Student: What is the target?

Tutor: A small domain from bacterial copper-exporting P-type ATPase A, a membrane pump for copper.

Student: Here is the target: MKEKLIIEGMSCNHCVMHVKNALVEVPGVKSVEVSLEDKCAIVEGENLSKENLKKAVEEMGYDVVDI

And the starting antibody Fv: VH: QVQLVQSGAEVKKPGSSVKVSCKASGGTFKLKAVSWVRQAPGQGLEWMGWIALANGDTNYAQKFQGRVIITADESSNTAYMELNSLKSEDTAVYYCAKKDYNLPSSSSPSTPIGLDIWGQGTMVTVSS VL: DIVLTQTPLSLPVSLGDQASISCRSSQSLVLSNGITFLHWYLQKPGQSPKLLIYKVSNRASGVPDRFSGSGSGTDFTLKISRVEAEDLGVYFCSQNYNPDLPTFGAGTKLELK

Here is the predicted structure of the unmutated complex.
């Protein structure tokens, strides 16, 4: 399954890397693509929890404005 | 409780290679990412690299680029660090470490950003 | 690379003393989101490092409240209000501002006078 997170506050490559590393550790996640230009993350995996994906990004200090 | 268990101490000759294993045990979660850190005797900590187990993506510190190979076997919950072309200055304790990123189950998840679960360390001695 | 400079490198104390350890970064550790990526570890003799404080001032699980962290930007401090024997060891600061290039301070050895 695939989820798209719309993320505010990512303004640098380090921001993107922190978000990617946080999301890759969420249970069920198989791959993560993060776009600074599109301000989003695309997550592929199995049994993905929107709540867990959102928590992972928000604990890094970024806002998930839509899933 | 999650523990990281590393392979045993090794004695190596200059020019050879070493491969250290790091297996997660305890709990019900799968190991997702692992960092490798070393410490020469009486010295500080030195980050070597990192792997995401699900897809095998790696990042290496520039100092070790070309000599270190970090791999993983997601099905066995194990990561490996191989260091090639060993020199006497590679004598150190090698640690694997991870964030405590437990599966959030409800209202009280805690996801520290630092490395809060460490293996017991593996002494690698490089001598003639 | 981001250099972390710890002072002092050795801190002799008596039990019950207050202790203070400094960590200075060669650049700001604050990302655009306001998060400061500075952490503290304790390595007791013969043990692996253990996370003590994360994100400047947050105590890791099980860490007593006699430990506190503070600072901002490039200058950070770890304080121990009353040193106990179990607190002896080497304290490292660490940064992961760039998560692909974490670094550590050289360490501060807290030891008995």
């Amino acid at each position: 399954m695939k989820e798209k997170l719309i993320i505010e506050g990512m303004s640098c490559n380090h921001c993107v890397m922190h978000v990617k590393n946080a999301l890759v550790e969420v249970p069920g996640v198989k791959s993560v693509e993060v776009s600074l230009e599109d301000k989003c993350a695309i997550v592929e995996g199995e049994n993905l929890s929107k709540e867990n994906l959102k928590k992972a990004v928000e604990e890094m200090g970024y806002d998930v404005v839509d899933i | 409780q999650v523990q990281l268990v590393q392979s045993g101490a090794e004695v190596k000759k200059p020019g050879s290679s070493v491969k250290v294993s790091c297996k997660a045990s305890g709990g019900t979660f799968k190991l997702k990412a692992v960092s490798w850190v070393r410490q020469a005797p009486g010295q500080g900590l030195e980050w070597m690299g990192w792997i995401a187990l699900a897809n095998g993506d790696t990042n290496y510190a520039q100092k070790f680029q070309g000599r270190v190979i970090i791999t993983a076997d997601e099905s066995s919950n194990t990561a490996y660090m191989e260091l090639n072309s060993l020199k006497s200055e590679d004598t150190a304790v090698y640690y694997c470490a991870k964030k405590d990123y437990n599966l959030p189950s409800s209202s009280s998840p805690s996801t520290p950003i630092g490395l809060d679960i460490w293996g017991q360390g593996t002494m690698v001695t490089v001598s003639s | 690379d981001i250099v972390l400079t710890q002072t002092p490198l050795s801190l002799p104390v008596s039990l019950g003393d207050q202790a203070s350890i400094s960590c200075r970064s060669s650049q700001s550790l604050v990302l655009s989101n306001g998060i400061t990526f500075l952490h503290w570890y304790l390595q007791k003799p013969g043990q692996s490092p253990k996370l003590l404080i994360y994100k400047v001032s947050n105590r890791a699980s099980g860490v007593p409240d006699r430990f506190s962290g503070s600072g901002s930007g490039t200058d950070f401090t770890l304080k121990i209000s009353r040193v106990e024997a179990e607190d002896l060891g080497v304290y490292f600061c660490s940064q992961n501002y760039n998560p692909d290039l974490p670094t550590f301070g050289a360490g501060t050895k807290l030891e008995l006078k």

Where is the site?

Tutor: Mainly on two helices, one carrying H14 to E25 and the other N52 to M60, plus neighboring loops. Antibody residues are labelled HC or LC for heavy or light chain and numbered sequentially along each; unlabelled residues are the target's. All structures and binding effects here are computed, not measured.

Student: Is HC K32R/LC N96D predicted to bind weaker or stronger than the starting design?

Tutor: Stronger, by the prediction, so it becomes the baseline. In CDR-H1, the lysine only rests against E25. Arginine's branched tip reaches P27 and hydrogen-bonds to the backbone of V24, V26 and V29. LC 96 keeps its backbone bond to H18. Arginine makes the visible difference, but the substitutions share the credit.

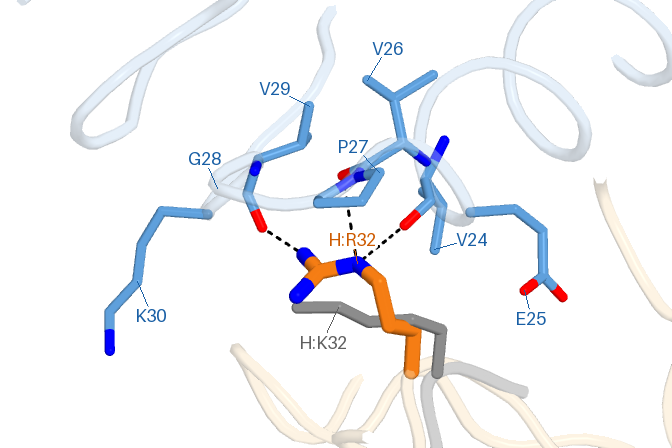
HC K32R beside target residues V24 to K30, with the old side chain gray, the new one orange and the target blue. Throughout, dashed lines are the polar contacts of just the one model drawn; the text counts only contacts that most of the models share.

Student: What is the expected outcome of HC R32G/LC I35F?

Tutor: Likely impaired relative to the baseline. Glycine gives up arginine's backbone bonds and only grazes V24 and E25. Phenylalanine in CDR-L1 sits more firmly against M60 and G61 than isoleucine, apparently without compensating.

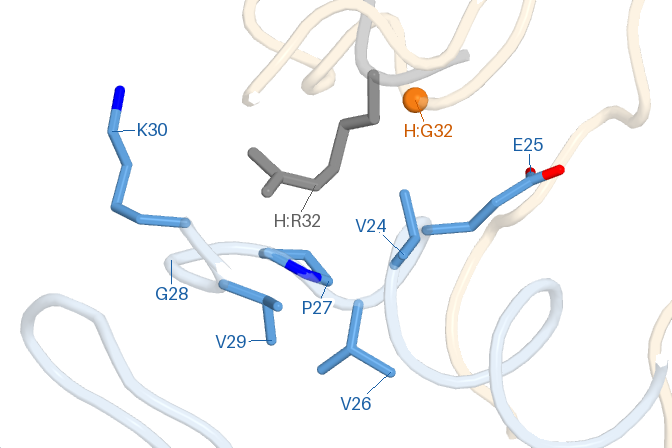
HC R32G near target residues V24 to K30.

Student: Before I order HC L103F, is it expected to hurt binding?

Tutor: No, it is predicted to help, and we keep it. This CDR-H3 leucine contacts only P27, whereas phenylalanine also meets E25, V26, N52 and A56, and HC Y101 gains contact with A22. The broad ring probably buries more nonpolar surface between the loop and helix. As a lone substitution, it earns the credit.

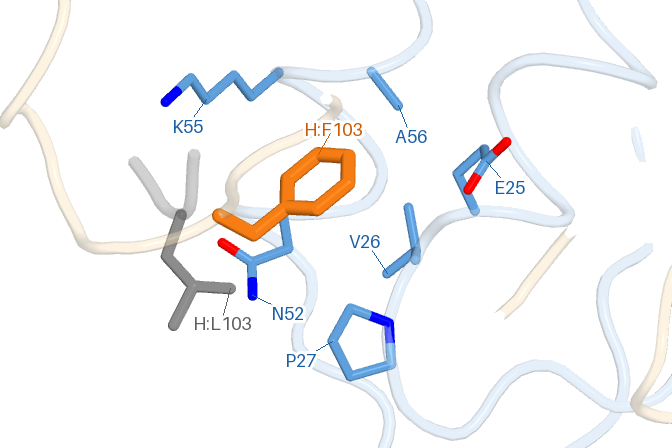
HC L103F with target E25, V26, P27, N52 and A56.

Student: What happens to computed affinity with HC R32K/N55Q?

Tutor: Predicted affinity holds steady, so the baseline stays. Lysine loses the backbone bonds and P27 contact. In CDR-H2, glutamine preserves asparagine's bond to the K30 backbone and adds V24, while HC W50 and HC A54 lose contacts. Either the changes offset each other or arginine's bonds matter less than they appear to.

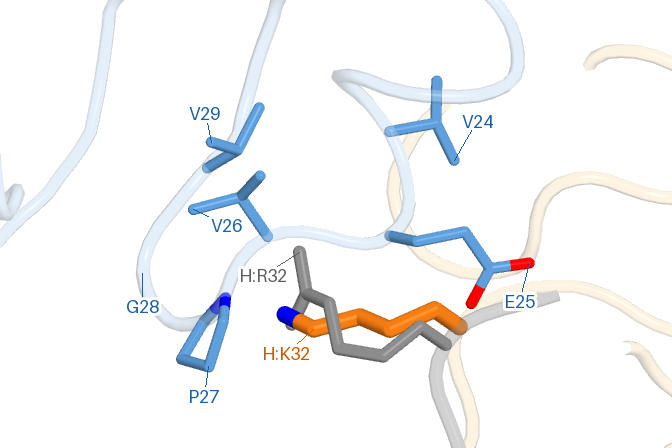
HC R32K near target residues V24 to V29.

Student: Imagine a variant differing only by HC F103E/S106T. How would it compare?

Tutor: Lower predicted affinity. Glutamate holds none of the ring's contacts, threonine loses serine's faint touch on K55, and HC R32's backbone bonds disappear. A charged group probably suits the surface around V26, P27 and A56 poorly.

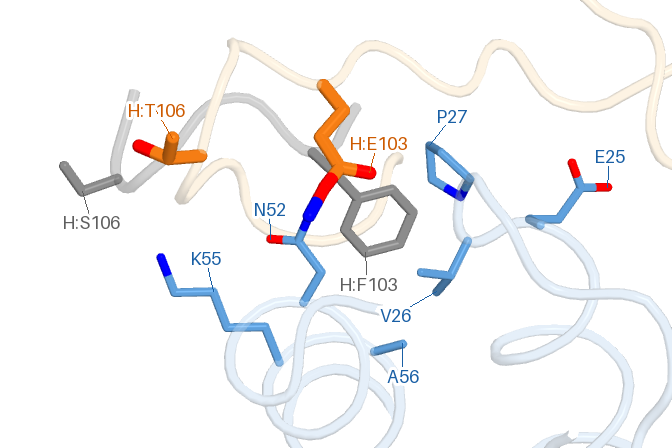
HC F103E/S106T with target V26, P27, N52, K55 and A56.

Student: Is HC R32Y/Y101W/LC I35Q expected to bind weaker or stronger?

Tutor: It is predicted to be weaker. Tyrosine stays against E25 and P27 but loses the backbone bonds, and glutamine trades M60 for G61. Tryptophan adds A56, E59 and a hydrogen bond to E25, while HC F103 loses E25. New contacts don't guarantee a gain, and the culprit is unclear.

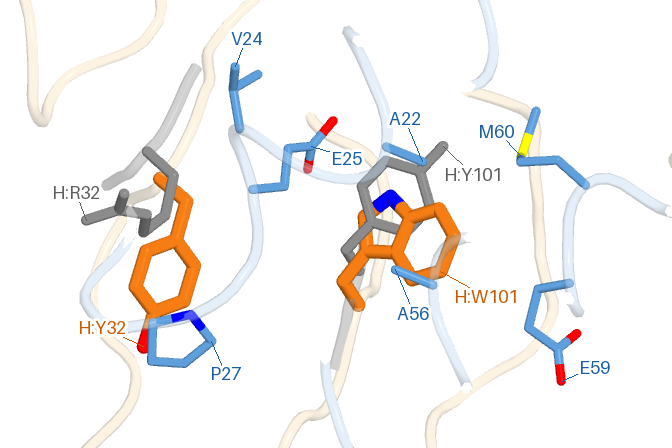
HC R32Y/Y101W with target A22, E25, P27, A56 and E59.

Student: And the expected outcome of HC D57E/LC I35W/P99L?

Tutor: Likely improved, making this the baseline. Glutamate retains aspartate's salt bridge with K20. Tryptophan extends isoleucine's M60 contact to E59 and G61, and leucine in CDR-L3 adds N21 to proline's M17 and H18. HC F103 also reaches K55. Broader packing may explain the gain, which comes despite HC R32 losing its backbone bonds, but no substitution is isolated.

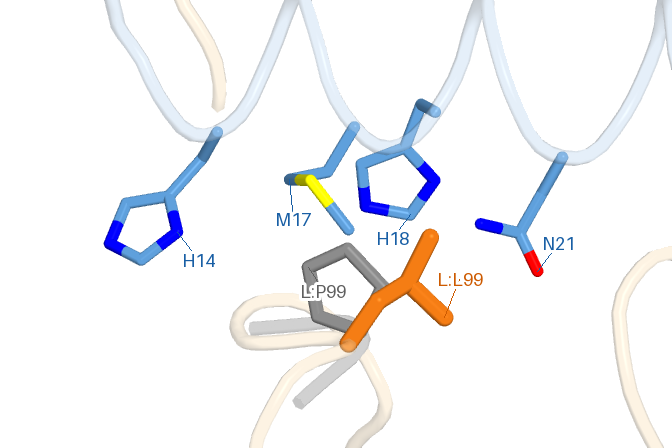
LC P99L with target H14, M17, H18 and N21.

Student: Is HC A33H/LC D96Q expected to hurt binding?

Tutor: Yes, predicted binding suffers badly. Alanine only skims V24 and E25; histidine lies against E25 and bonds to N21. Glutamine keeps the backbone bond to H18. Other polar contacts appear, including an HC K99 salt bridge to E25, while HC N55 loses K30 and HC Y101 loses A22. These exchanges don't explain so large a drop.

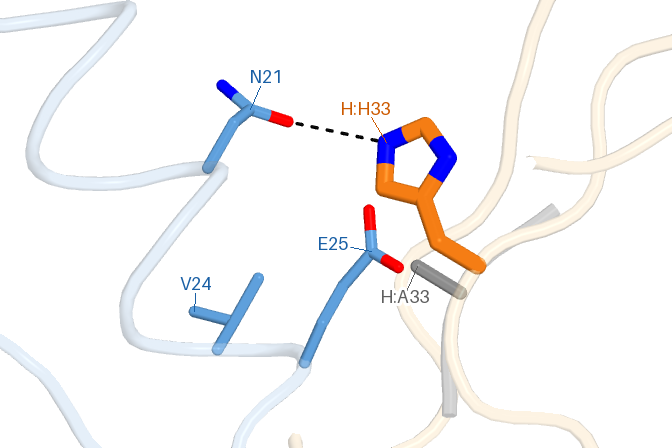
HC A33H with target N21, V24 and E25.

Student: What happens to predicted affinity with HC A52F/LC N33S?

Tutor: It is expected to hold steady, so neither is kept. Phenylalanine covers V24, V29 and K30, where alanine just brushes V24. Serine stays by Y62 and meets G61, but loses asparagine's bond to the M60 backbone. HC R32 regains its backbone bonds and HC F103 loses K55. Gains and losses may cancel.

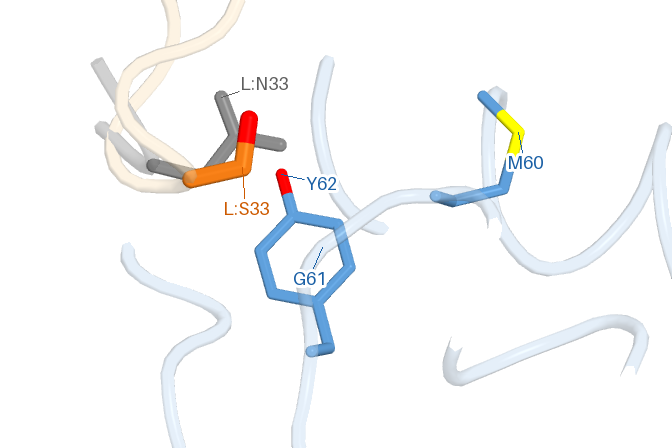
LC N33S with target M60, G61 and Y62.

Student: Imagine LC F37M/D96F/L99K. How would that compare?

Tutor: Far lower predicted affinity, and the complex can't be modelled reliably. In the baseline, all three positions meet H18, with LC F37 also reaching M60 and LC L99 reaching M17 and N21. Changing size and charge together around that histidine plausibly spoils the fit.

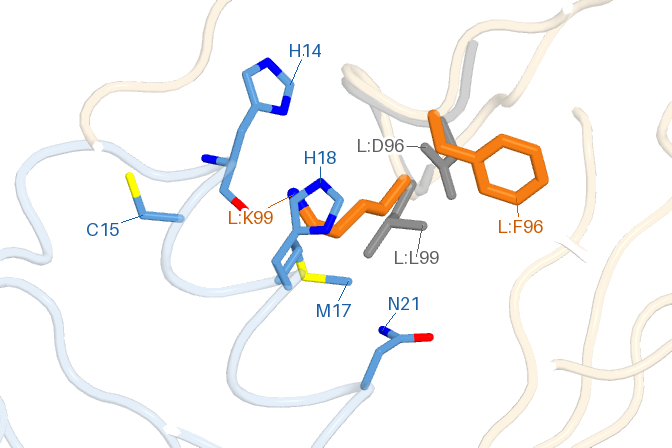
LC L99K/D96F laid onto the baseline's pose, with target H14, M17, H18 and N21.

Student: Is HC Y101M/LC N98S predicted to bind weaker or stronger?

Tutor: Probably neither, so the baseline stands. Methionine contacts A22 and E25 just as tyrosine does, suggesting that a ring is optional there. Serine loosens asparagine's contact with H14 at little apparent cost.

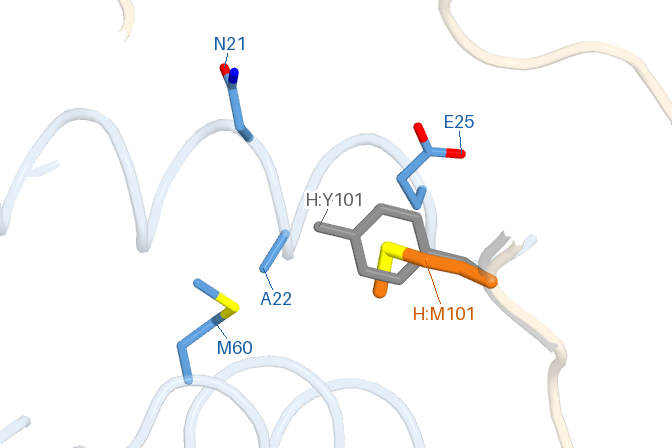
HC Y101M with target N21, A22, E25 and M60.

Student: What is the expected outcome of HC I113L/LC L99T?

Tutor: Likely comparable, and not carried forward. Leucine preserves isoleucine's nonpolar contact with M60. Threonine keeps H18 but lets go of M17 and N21, so LC L99's wider reach seems dispensable in this pairing.

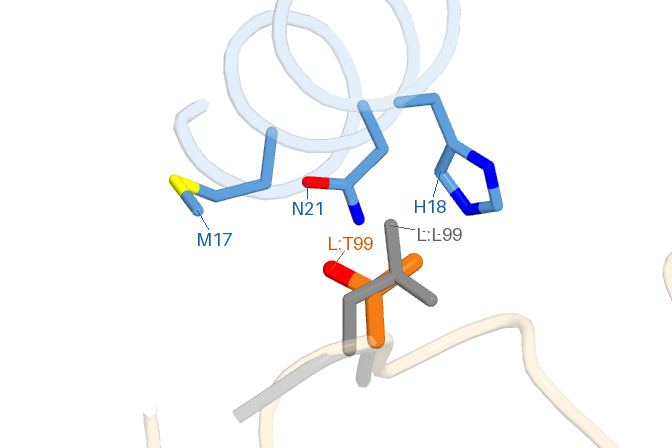
LC L99T with target M17, H18 and N21.

Student: Before I order HC S108E, does it hurt?

Tutor: No, it is predicted to be essentially neutral, so serine stays. This CDR-H3 serine only brushes K55 and E59, and glutamate makes no lasting contact. A nearby lysine doesn't ensure a salt bridge.

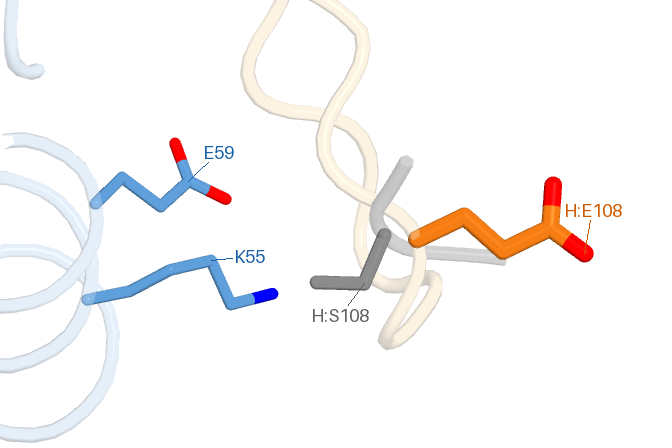
HC S108E near target K55 and E59.

Student: What happens to computed affinity with HC R32Y/W50Y/S105E?

Tutor: Predicted affinity falls sharply, with no dependable binding arrangement. In the baseline, HC R32 lies against E25 and P27, HC W50 against V24, and HC S105 has no stable partner. Replacing both contacting side chains may unsettle this edge, but without new contacts to inspect, that is a guess.

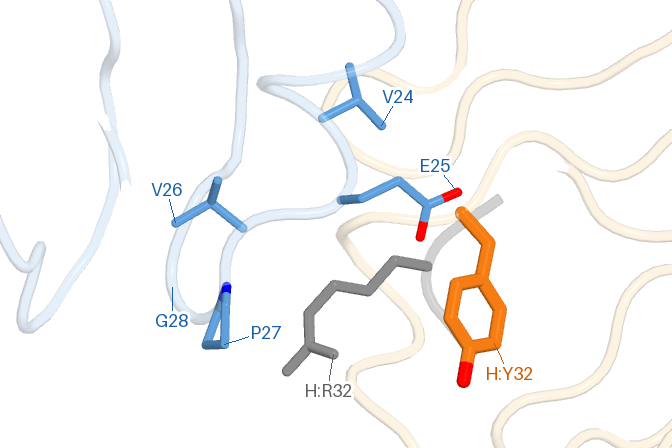
HC R32Y laid onto the baseline's pose, near target residues V24 to G28.

Student: Imagine LC L31R/L99A. How would it compare?

Tutor: Much lower predicted affinity. LC L31 nestles against H14, C15 and H18, whereas arginine only skims that area. Alanine keeps M17 and H18 but loses N21. New hydrogen bonds to H14 appear, while those to the K30 and M60 backbones go. Since threonine is tolerated at LC 99, I suspect the long, charged arginine more.

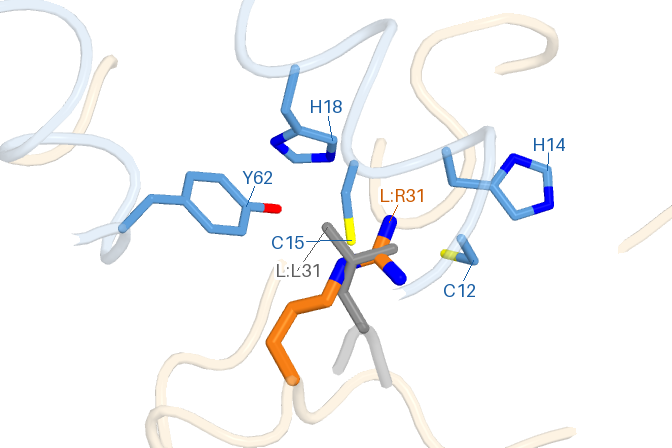
LC L31R with target C12, H14, C15, H18 and Y62.

Student: Is HC A33T/I113E expected to bind weaker or stronger?

Tutor: Weaker, by the prediction. Threonine gains a hydrogen bond to E25, but glutamate nearly abandons isoleucine's contact with M60. That methionine probably prefers a nonpolar partner, consistent with leucine being tolerated. Still, both variants enlarging HC A33 fare worse, so threonine may contribute.

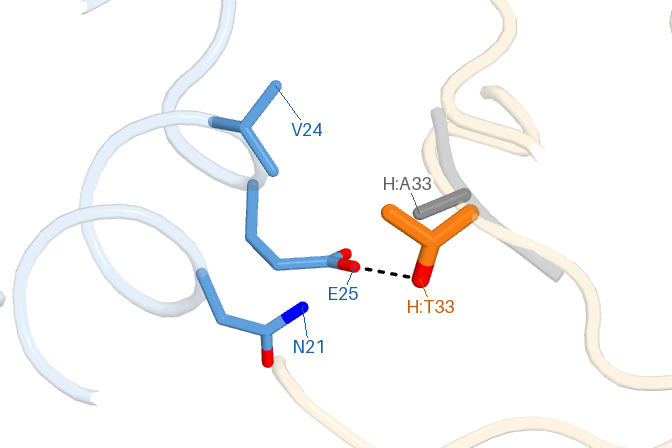
HC A33T with target N21, V24 and E25.

Student: What is the expected outcome of HC E57R/LC L31I/L99F?

Tutor: Likely severely impaired, with no trustworthy placement on the target. Arginine replaces K20's acidic partner with a like charge, which could repel it. The other substitutions replace the leucines contacting H18, so poor fit may also contribute.

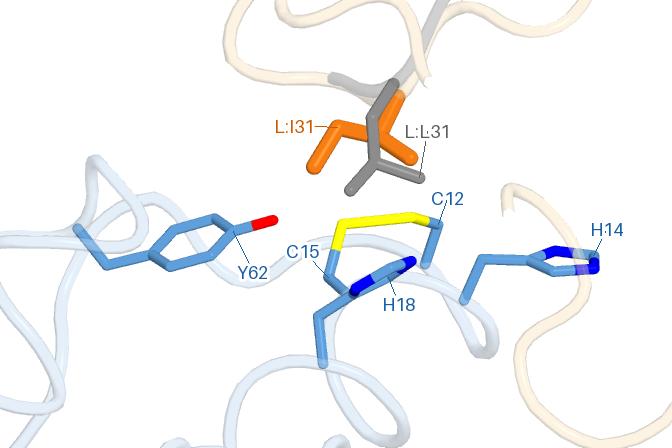
LC L31I with target C12, H14, C15, H18 and Y62.

Student: Is HC S105D expected to hurt binding?

Tutor: No, it is predicted to be essentially neutral, and the baseline stays. Neither serine nor aspartate holds a target contact at this CDR-H3 position, so the charge presumably sits in solvent.

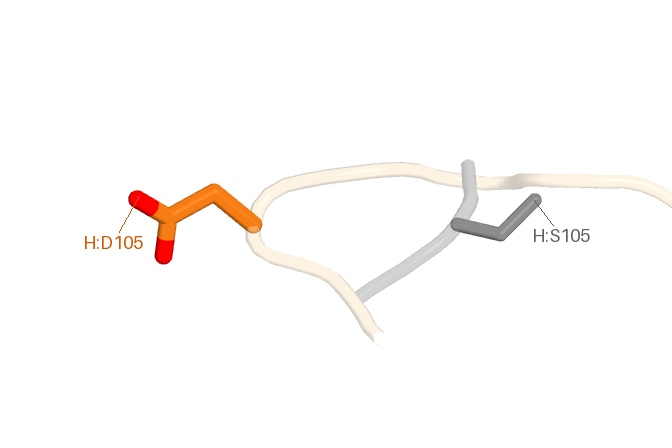
HC S105D, with the old binder laid onto the new pose and no target residue close enough to draw.

Student: Which design is best overall?

Tutor: The one carrying HC K32R/D57E/L103F and LC I35W/N96D/P99L. It is predicted to bind far better than the start, with a confidently modelled interface.

Its sequence is: VH: QVQLVQSGAEVKKPGSSVKVSCKASGGTFKLRAVSWVRQAPGQGLEWMGWIALANGETNYAQKFQGRVIITADESSNTAYMELNSLKSEDTAVYYCAKKDYNFPSSSSPSTPIGLDIWGQGTMVTVSS VL: DIVLTQTPLSLPVSLGDQASISCRSSQSLVLSNGWTFLHWYLQKPGQSPKLLIYKVSNRASGVPDRFSGSGSGTDFTLKISRVEAEDLGVYFCSQDYNLDLPTFGAGTKLELK

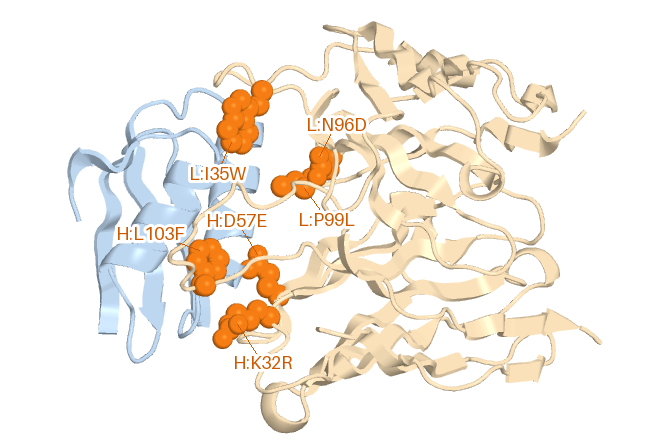
The final complex, with the target pale blue, the binder pale orange and side chains differing from the start as orange spheres.

Student: So what does this target want from a binder?

Tutor: The predictions most clearly favor an aromatic ring at HC 103, against V26, P27 and A56. Around M60 they favor nonpolar partners: isoleucine or leucine at HC 113, with LC W35 and LC F37 alongside. H18 is enclosed by LC L31, LC F37 and LC L99, with backbone bonds from LC D96 and LC Y97. K20 pairs with an acid at HC 57. Arginine suits HC 32, beside E25 and P27, although its backbone bonds come and go.

The predictions disfavor glutamate at HC 103 or HC 113, arginine at LC 31 or HC 57, glycine or tyrosine at HC 32, enlarging HC A33, and remodelling several H18 partners at once. Those warnings come from combined substitutions, so individual blame is uncertain. Acids added at HC 105 or HC 108 bring no predicted gain.